Interviewer: The target is a putative 4-hydroxy-4-methyl-2-oxoglutarate aldolase from Chloroflexota: MSMEIRCLFPDLGPMVGYAATATIRAKSPGHGDQTALYQHVRDVAGPRVVVVQDLDEPPGLGSLWGEVNATIFGALGCAGCVTNGCVRDLKEARAMGFHFFAAGPGVSHAYVRVESAGEPVTVGGLRVSPGDLIHADQHGVLLIPIEVAAELASAAERVVAAEQRLLRWVRSPEFDADELIERRRIKH

The starting design is a 92-residue minibinder: GKKEKKELMKELNELDELAEKAKSEEELKELFKELEKVVKKYLKDDKEAKAFVKLAKFLAIKNYAEKGNLEVFRRLLKWAITPVKWVAKKMN

Backbone model:
């Protein structure tokens, strides 16, 4: 089983939210506690991302995530999930805008159950604690320190603005190739 | 208090309705700015809500500059409203 976690709905854009964490097993029968996961999700500041470590070896023998759970956790204020396991009902989840980040599609529940909720997990080599700020897109999943998030936004706005000013000048009657070359030499 | 909670929820619902009707990046940017004002007014001590809205705004602007997809911009704005509604529901 690949440990690679992939964005299954890249056209939905980026996913961002505070982590709610859980572990699952599906290989054999057992008791789970999905109510504990609901309670944990409710206690995380929203919006939320549910990060699920599949404890089976290999992971992905059964999937927690399908249409029913995407609907339930969407209603609980979750943007989507991140798991090292598999997911189901891709068309249905995509249509409701619930993000799936997973190893890939699967076809079966098997004996899937929630083993724990609200404890740190490791998914795709990333250790995630409850309340961590998750960012995910087609390029991967990462944690963002919340105090840095506003600074990143400000820096990105400045870069985009500078690029737009350059493009407007290049497209204008005032554009001059010699001036462009001179500006590039100075900025180096 | 209960009066502030009611006013906050009213403003958030209005922003959500306007977000659904918006037809341009510029309109959605202005609605993000209004959301930031609402957070500053009613949730001034909630650093996490403030940072989340700024991050969502950044992601919406960045994604639109790269892909030009207005519906992703709209989705991120509406998604940014969600945590503010959640905090509002917990106010006394």
């Amino acid at each position: 089983m690949s440990m690679e976690i992939r964005c299954l709905f890249p056209d939905l854009g980026p996913m961002v939210g505070y982590a709610a964490t859980a572990t699952i097993r599906a290989k054999s029968p057992g008791h789970g506690d999905q109510t504990a996961l609901y309670q944990h999700v409710r206690d995380v500041a929203g919006p939320r991302v549910v990060v699920v470590q599949d404890l089976d070896e290999p992971p992905g023998l059964g999937s927690l995530w399908g249409e029913v759970n995407a609907t339930i956790f969407g209603a609980l204020g979750c943007a989507g999930c991140v798991t090292n396991g598999c997911v189901r009902d891709l068309k249905e989840a995509r249509a409701m805008g619930f993000h799936f980040f997973a190893a890939g599609p699967g076809v079966s529940h098997a004996y899937v159950r929630v083993e724990s909720a609200g404890e740190p997990v490791t998914v795709g080599g990333l250790r995630v604690s409850p309340g961590d700020l998750i960012h995910a897109d087609q390029h991967g999943v990462l944690l963002i320190p919340i105090e840095v998030a506003a600074e990143l936004a400000s820096a990105a706005e400045r870069v985009v603005a500078a690029e737009q000013r350059l493009l407007r000048w290049v497209r204008s009657p005032e554009f001059d190739a010699d001036e462009l070359i001179e500006r590039r030499r100075i900025k180096h | 208090g209960k009066k502030e909670k009611k006013e906050l929820m009213k403003e958030l619902n209005e922003l959500d309705e306007l977000a659904e009707k918006a037809k341009s990046e510029e309109e959605l940017k202005e609605l993000f700015k209004e959301l930031e004002k609402v957070v500053k007014k009613y949730l001034k001590d909630d650093k996490e809500a403030k940072a989340f809205v700024k991050l969502a705004k950044f992601l919406a602007i960045k994604n639109y500059a790269e892909k030009g997809n207005l519906e992703v911009f709209r989705r991120l704005l509406k998604w940014a409203i969600t945590p503010v509604k959640w905090v509002a529901k917990k106010m006394n």

Where do they meet?

Designer: Binder helix 3 lies across target strand residues Val16, Tyr18, Leu133 and His135 and reaches the helical stretch around Ala150. Binder helix 4 covers target loops around Pro14 and Pro47. All the complexes are modelled, so structures and binding outcomes alike are predictions, not measurements. Each variant is built on the template, meaning the best design so far.

Interviewer: Would the p.Trp79Tyr variant be a stronger or a weaker candidate?

Designer: Weaker, by prediction. Binder Trp79, on helix 4, hydrogen-bonds to the backbone of target Val16 and rests against Pro47, Gly77, Cys78 and Ala79. With tyrosine, no reliable pose emerges. In this template, the smaller ring may be unable to replace those contacts.

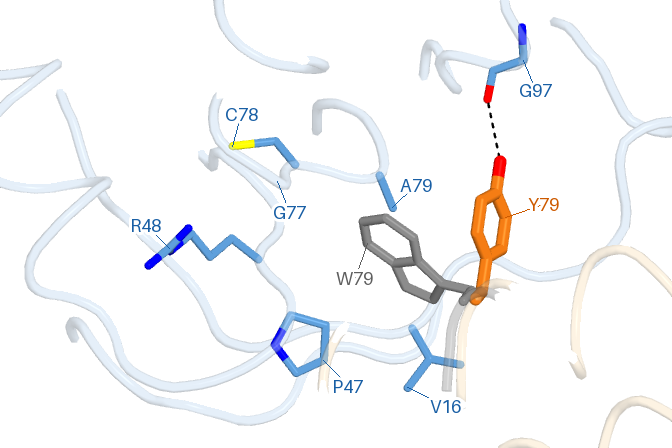
The p.Trp79Tyr edit, with the old side chain gray, the new one orange, and target residues including Val16, Pro47 and Ala79 blue. The close-ups each come from a single predicted structure, whose polar contacts are dashed; only those that persist from model to model count as bonds in the text.

Interviewer: True or false: p.Phe52Leu with p.Lys90Arg weakens predicted binding.

Designer: True, and the binder's placement becomes uncertain. Binder Phe52, on helix 3, nestles among target Val16, Tyr18, Pro47 and Leu133, while binder Lys90, on helix 4, only grazes target Arg42. Leucine may underfill that hydrophobic patch, but the two edits cannot be separated.

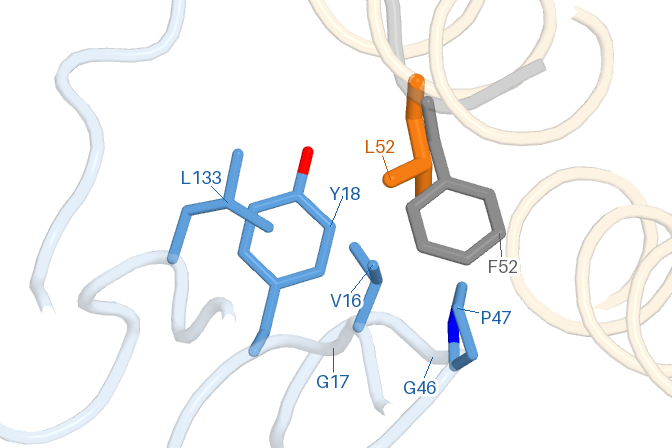
The p.Phe52Leu edit beside target Val16, Tyr18, Pro47 and Leu133.

Interviewer: How does p.Val72Tyr affect the bound state?

Designer: The modelled bound state is greatly destabilised. Binder Val72, on helix 4, sits against target Gly13, and the variant has no dependable pose. Packing against glycine means approaching the backbone closely, which probably leaves too little room for an aromatic ring.

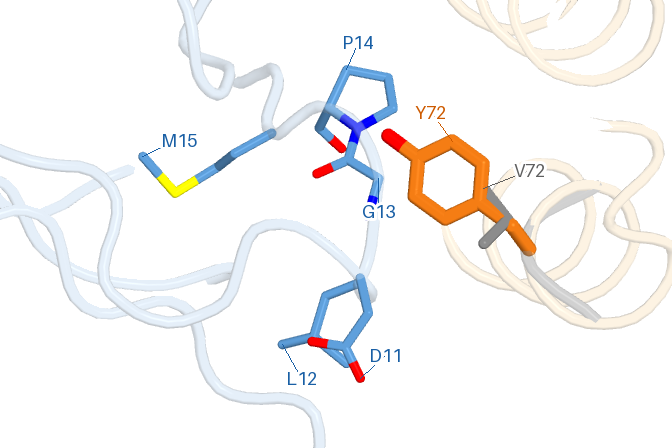
The p.Val72Tyr edit laid onto the template's pose, near target Leu12, Gly13 and Pro14.

Interviewer: Does p.Ile81Leu improve or worsen binding?

Designer: It worsens predicted binding sharply, leaving no convincing complex. Binder Ile81, on helix 4, has no consistent contact with the target, so the contacts don't explain this.

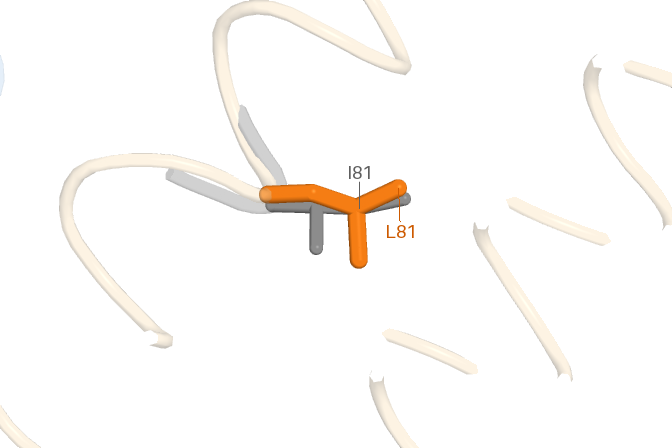
The p.Ile81Leu edit laid onto the template's pose, with no target residue close enough to draw.

Interviewer: What happens to affinity with p.Lys90Pro?

Designer: Predicted affinity falls steeply, and the pose is uncertain. Losing a glancing contact with target Arg42 seems too small a cause. Proline lacks the backbone hydrogen that helices use for bonding, so it may distort binder helix 4.

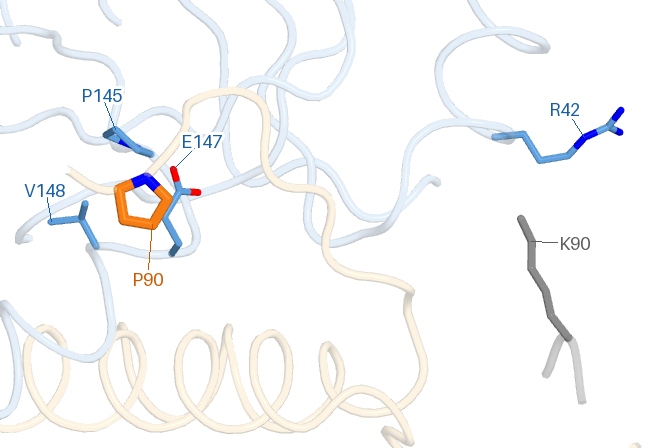
The p.Lys90Pro edit laid onto the template's pose, with target Arg42, Pro145, Glu147 and Val148.

Interviewer: Give a verdict on p.Phe52Tyr: tighter, looser or the same?

Designer: Much looser, the prediction says, with no trustworthy pose. The edit adds only a hydroxyl, but the ring lies among target Val16, Tyr18, Pro47 and Leu133. There, a hydroxyl could be crowded, or stripped of water without gaining a partner.

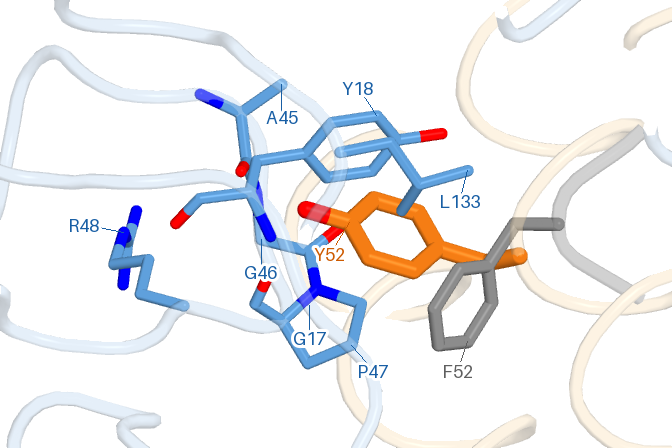
The p.Phe52Tyr edit laid onto the template's pose, near target Tyr18, Pro47 and Leu133.

Interviewer: Would p.Leu55Tyr make a stronger or a weaker candidate?

Designer: A far stronger one, as modelled. Binder Leu55, on helix 3, only brushes target Val16, Leu133, Ile144 and Ala149. Tyrosine packs against Val16 and Ala149 and hydrogen-bonds to target His135, although binder Trp86 loses its contact with target Arg48. The longer side chain apparently fills a gap and brings its hydroxyl to a polar partner. This variant becomes the template.

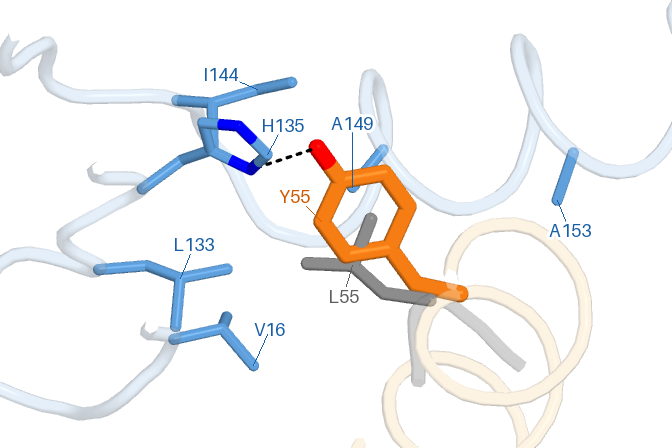
The p.Leu55Tyr edit among target Val16, Leu133, His135, Ile144 and Ala149.

Interviewer: True or false: p.Trp79Tyr with p.Thr82Ala weakens binding.

Designer: False, predicted binding strengthens. Binder Tyr79 gives up the hydrogen bond to target Val16 and the contacts with Gly77 and Cys78, but keeps target Pro47 and Ala79 and adds Met15. On the same helix, binder Ala82 meets target Gly46 and Pro47, where threonine had no lasting contact, and binder Trp86 gains target Val44.

Smaller side chains may let helix 4 settle closer. Tyr79 now has both Ala82 and Tyr55 for company, so its changed fortunes can't be assigned to either. Both edits join the template.

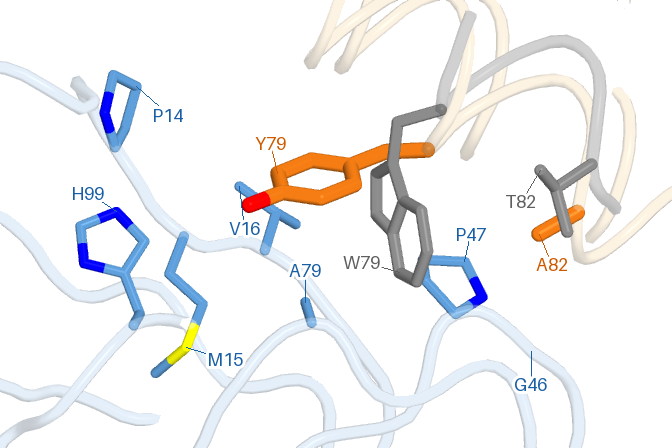
The p.Trp79Tyr and p.Thr82Ala edits near target Met15, Gly46, Pro47 and Ala79.

Interviewer: How would you characterise the impact of p.Pro83Asn on the bound state?

Designer: The computed bound state is stabilised. Binder Pro83 leans on target Gly46 and Pro47, whereas asparagine hydrogen-bonds to the Gly46 backbone. Binder Ala82 loses its own contact with that glycine. The gain could come from the new bond, from relieving helix 4 of a proline, or both. The edit is carried forward.

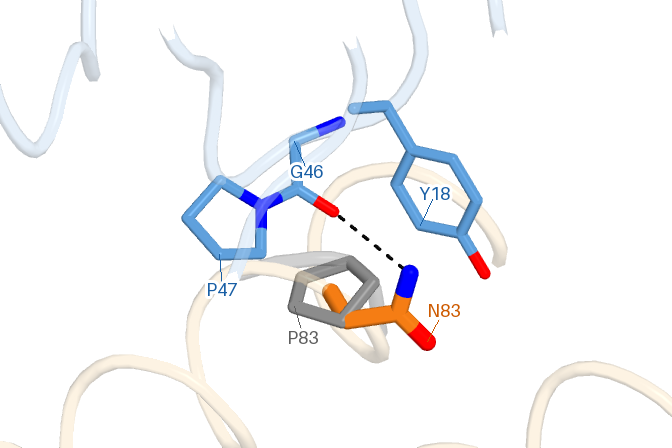
The p.Pro83Asn edit beside target Tyr18, Gly46 and Pro47.

Interviewer: Can you tell me whether p.Phe52Met with p.Val72Ile improves or worsens binding?

Designer: It worsens predicted binding, so the template stands. Binder Phe52 here touches target Val16, Tyr18, Pro47, Leu133 and Ile146, and methionine retains only Val16 and Pro47. Binder Ile72 meets target Leu12 and Gly13 just as valine does. That points to the missing ring, though neither edit is tested alone.

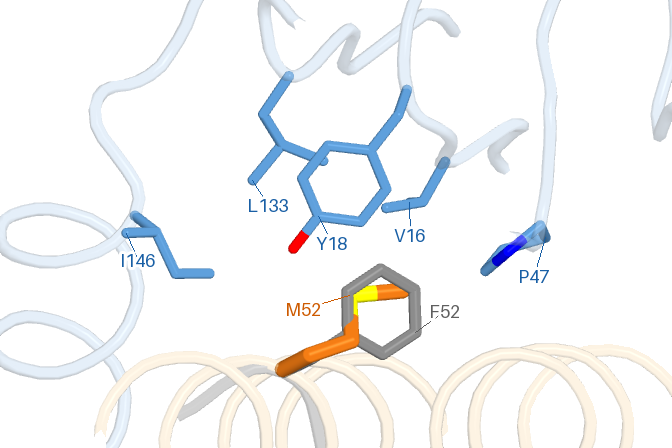
The p.Phe52Met edit among target Val16, Tyr18, Pro47, Leu133 and Ile146.

Interviewer: What happens to affinity when p.Glu4Ala is introduced?

Designer: Predicted affinity holds steady. Binder position 4 is on helix 1, and neither side chain makes sustained contact with the target. The template keeps glutamate.

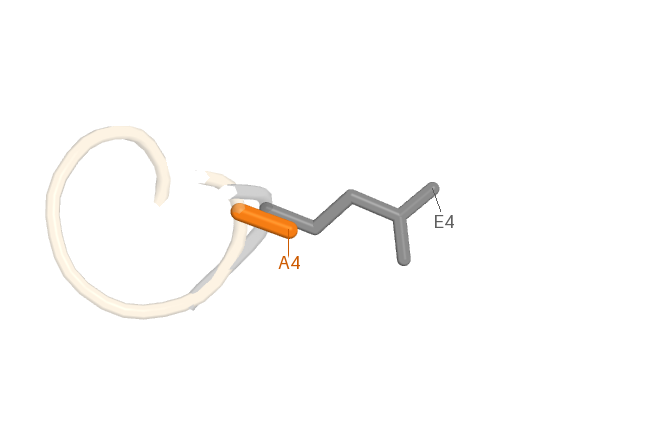
The p.Glu4Ala edit, with no target residue close enough to draw.

Interviewer: Your verdict on p.Ala51Gly: tighter, looser or the same?

Designer: About the same in the prediction. Binder Ala51, on helix 3, rests on target Ile146, while glycine only skims Ile146 and Ala150. Binder Phe52 also loses Ile146, and binder Glu36 comes near the similarly charged target Glu157. These changes look unfavorable, so this packing seems to count for little. The edit is not kept.

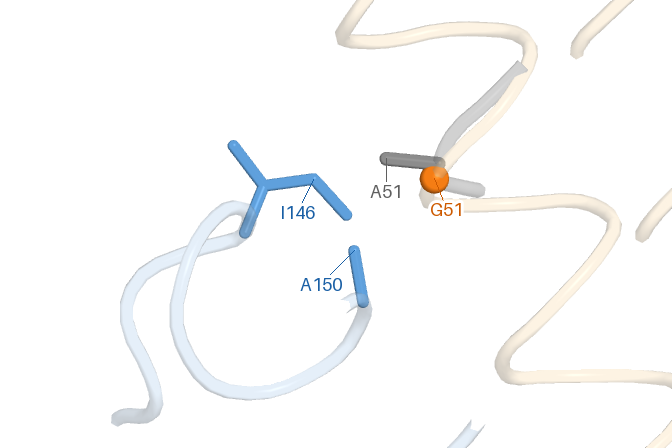
The p.Ala51Gly edit beside target Ile146 and Ala150.

Interviewer: Would the p.Lys54Arg variant be stronger or weaker?

Designer: Neither; it is predicted to be equivalent. Binder Lys54, on helix 3, hydrogen-bonds to target Ser154, while arginine makes only light contact with Ala150, Ala153 and Ser154. That bond may be worth little because water can replace it. Lysine stays.

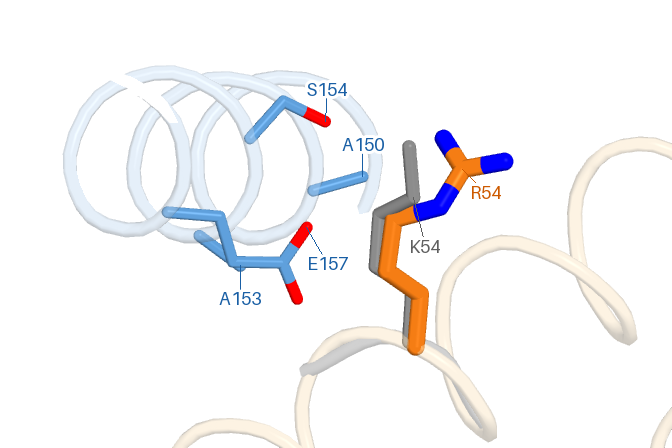
The p.Lys54Arg edit near target Ala150, Ala153, Ser154 and Glu157.

Interviewer: True or false: p.Tyr55Phe with p.Leu59Pro makes a weaker binder.

Designer: True, far weaker by prediction, and without a credible pose. In the template, binder Tyr55 hydrogen-bonds to target His135 and binder Leu59 packs against the same histidine. Phenylalanine removes the bonding hydroxyl, while proline replaces the leucine and may kink helix 3. Either could be responsible, and neither is kept.

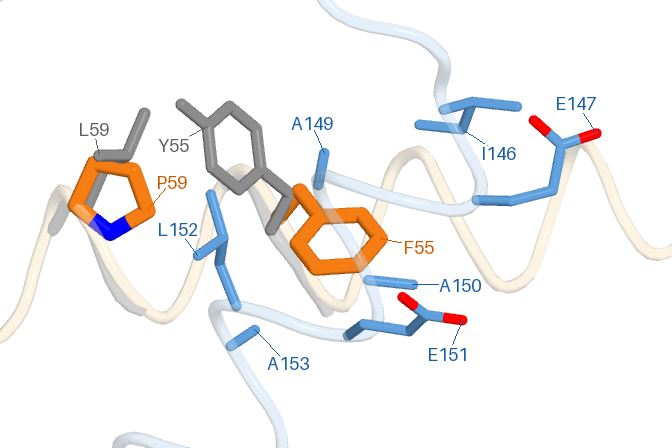
The p.Tyr55Phe and p.Leu59Pro edits laid onto the template's pose, with target residues including Ile146, Ala149 and Ala153.

Interviewer: What do p.Asn63Thr and p.Asn83Ser together do to the bound state?

Designer: Its predicted stability is essentially unaltered. Binder Ser83 loses the hydrogen bond to target Gly46 and scarcely reaches that loop. On helix 3, binder Thr63 settles on target Pro14, which asparagine only grazed. Binder Tyr55 gains target Ile144, binder Trp86 gains target Asp43, and binder Glu36 approaches the like charge of target Glu157. Gains and losses may cancel, or position 83 may mainly benefit from not being proline. The template is unchanged.

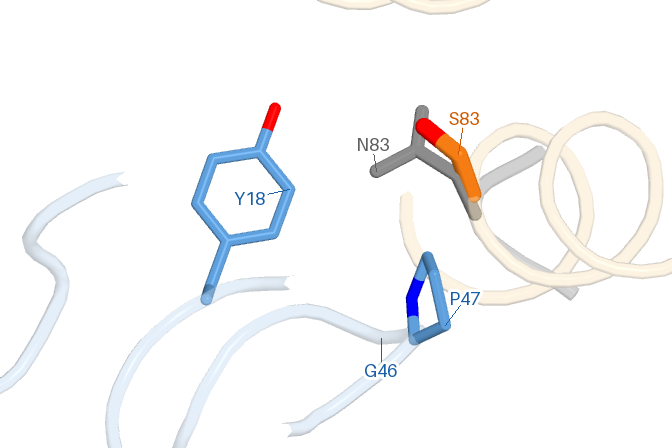
The p.Asn83Ser edit beside target Tyr18, Gly46 and Pro47.

Interviewer: Does p.Glu48Gly with p.Arg75Gln improve or worsen binding?

Designer: Neither; the prediction looks neutral. Binder Glu48, on helix 3, lies against target Ile146, which glycine hardly reaches. Binder Arg75, on helix 4, packs against target Leu12 and bonds to its backbone, and glutamine keeps neither contact. Binder Tyr79 trades target Met15 for a hydrogen bond to target His99, and binder Ala82 loses target Pro47. The lost contacts may be minor, or offset by the new bond. Neither edit is adopted.

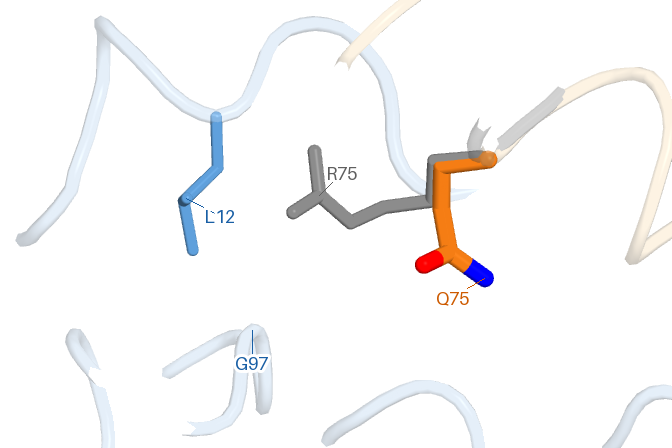
The p.Arg75Gln edit with target Leu12 and Gly97.

Interviewer: What happens to affinity with p.Ala82Glu?

Designer: Computed affinity stays about level. Binder Ala82 touches target Pro47, and glutamate touches both Gly46 and Pro47. A longer, charged side chain evidently fits, so small size is not a requirement here. The template retains alanine.

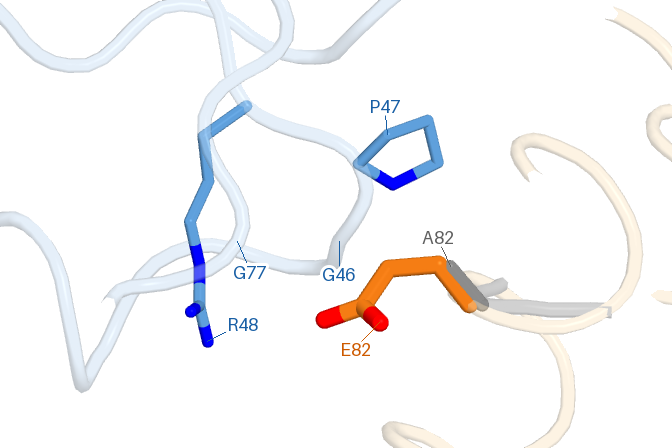
The p.Ala82Glu edit near target Gly46, Pro47, Arg48 and Gly77.

Interviewer: Which design comes out best overall?

Designer: The one carrying p.Leu55Tyr, p.Trp79Tyr, p.Thr82Ala and p.Pro83Asn. It has a confidently modelled interface and is predicted to bind far better than the start. Its sequence is: GKKEKKELMKELNELDELAEKAKSEEELKELFKELEKVVKKYLKDDKEAKAFVKYAKFLAIKNYAEKGNLEVFRRLLKYAIANVKWVAKKMN

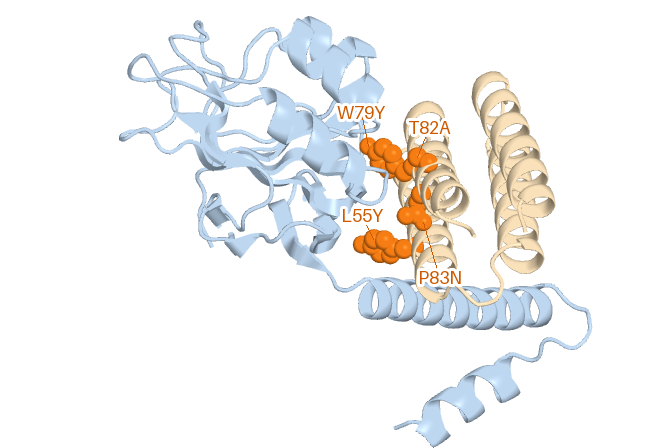
The whole final complex, with the target pale blue, the binder pale orange, and side chains that differ from the start as orange spheres.

Interviewer: So what does this target want from a binder?

Designer: On binder helix 3, the predictions favor phenylalanine at 52, against the hydrophobic patch of target Val16, Tyr18, Pro47 and Leu133, and tyrosine at 55, reaching target His135. Binder Phe58 and Leu59 extend that nonpolar face, though neither is tested alone.

On helix 4, they favor a compact hydrophobic residue at 72 against target Gly13, tyrosine at 79 in combination with Tyr55 and alanine or glutamate at 82, and a small polar residue such as asparagine at 83, beside the target Gly46 backbone. Binder positions 4, 48, 51, 54, 63 and 75 appear tolerant of the edits tried.

The predictions argue against a hydroxyl on the ring at 52, and probably against losing that ring. They also disfavor tyrosine at 72, leucine at 81, and proline in the interface helices, at 83, at 90 and possibly at 59.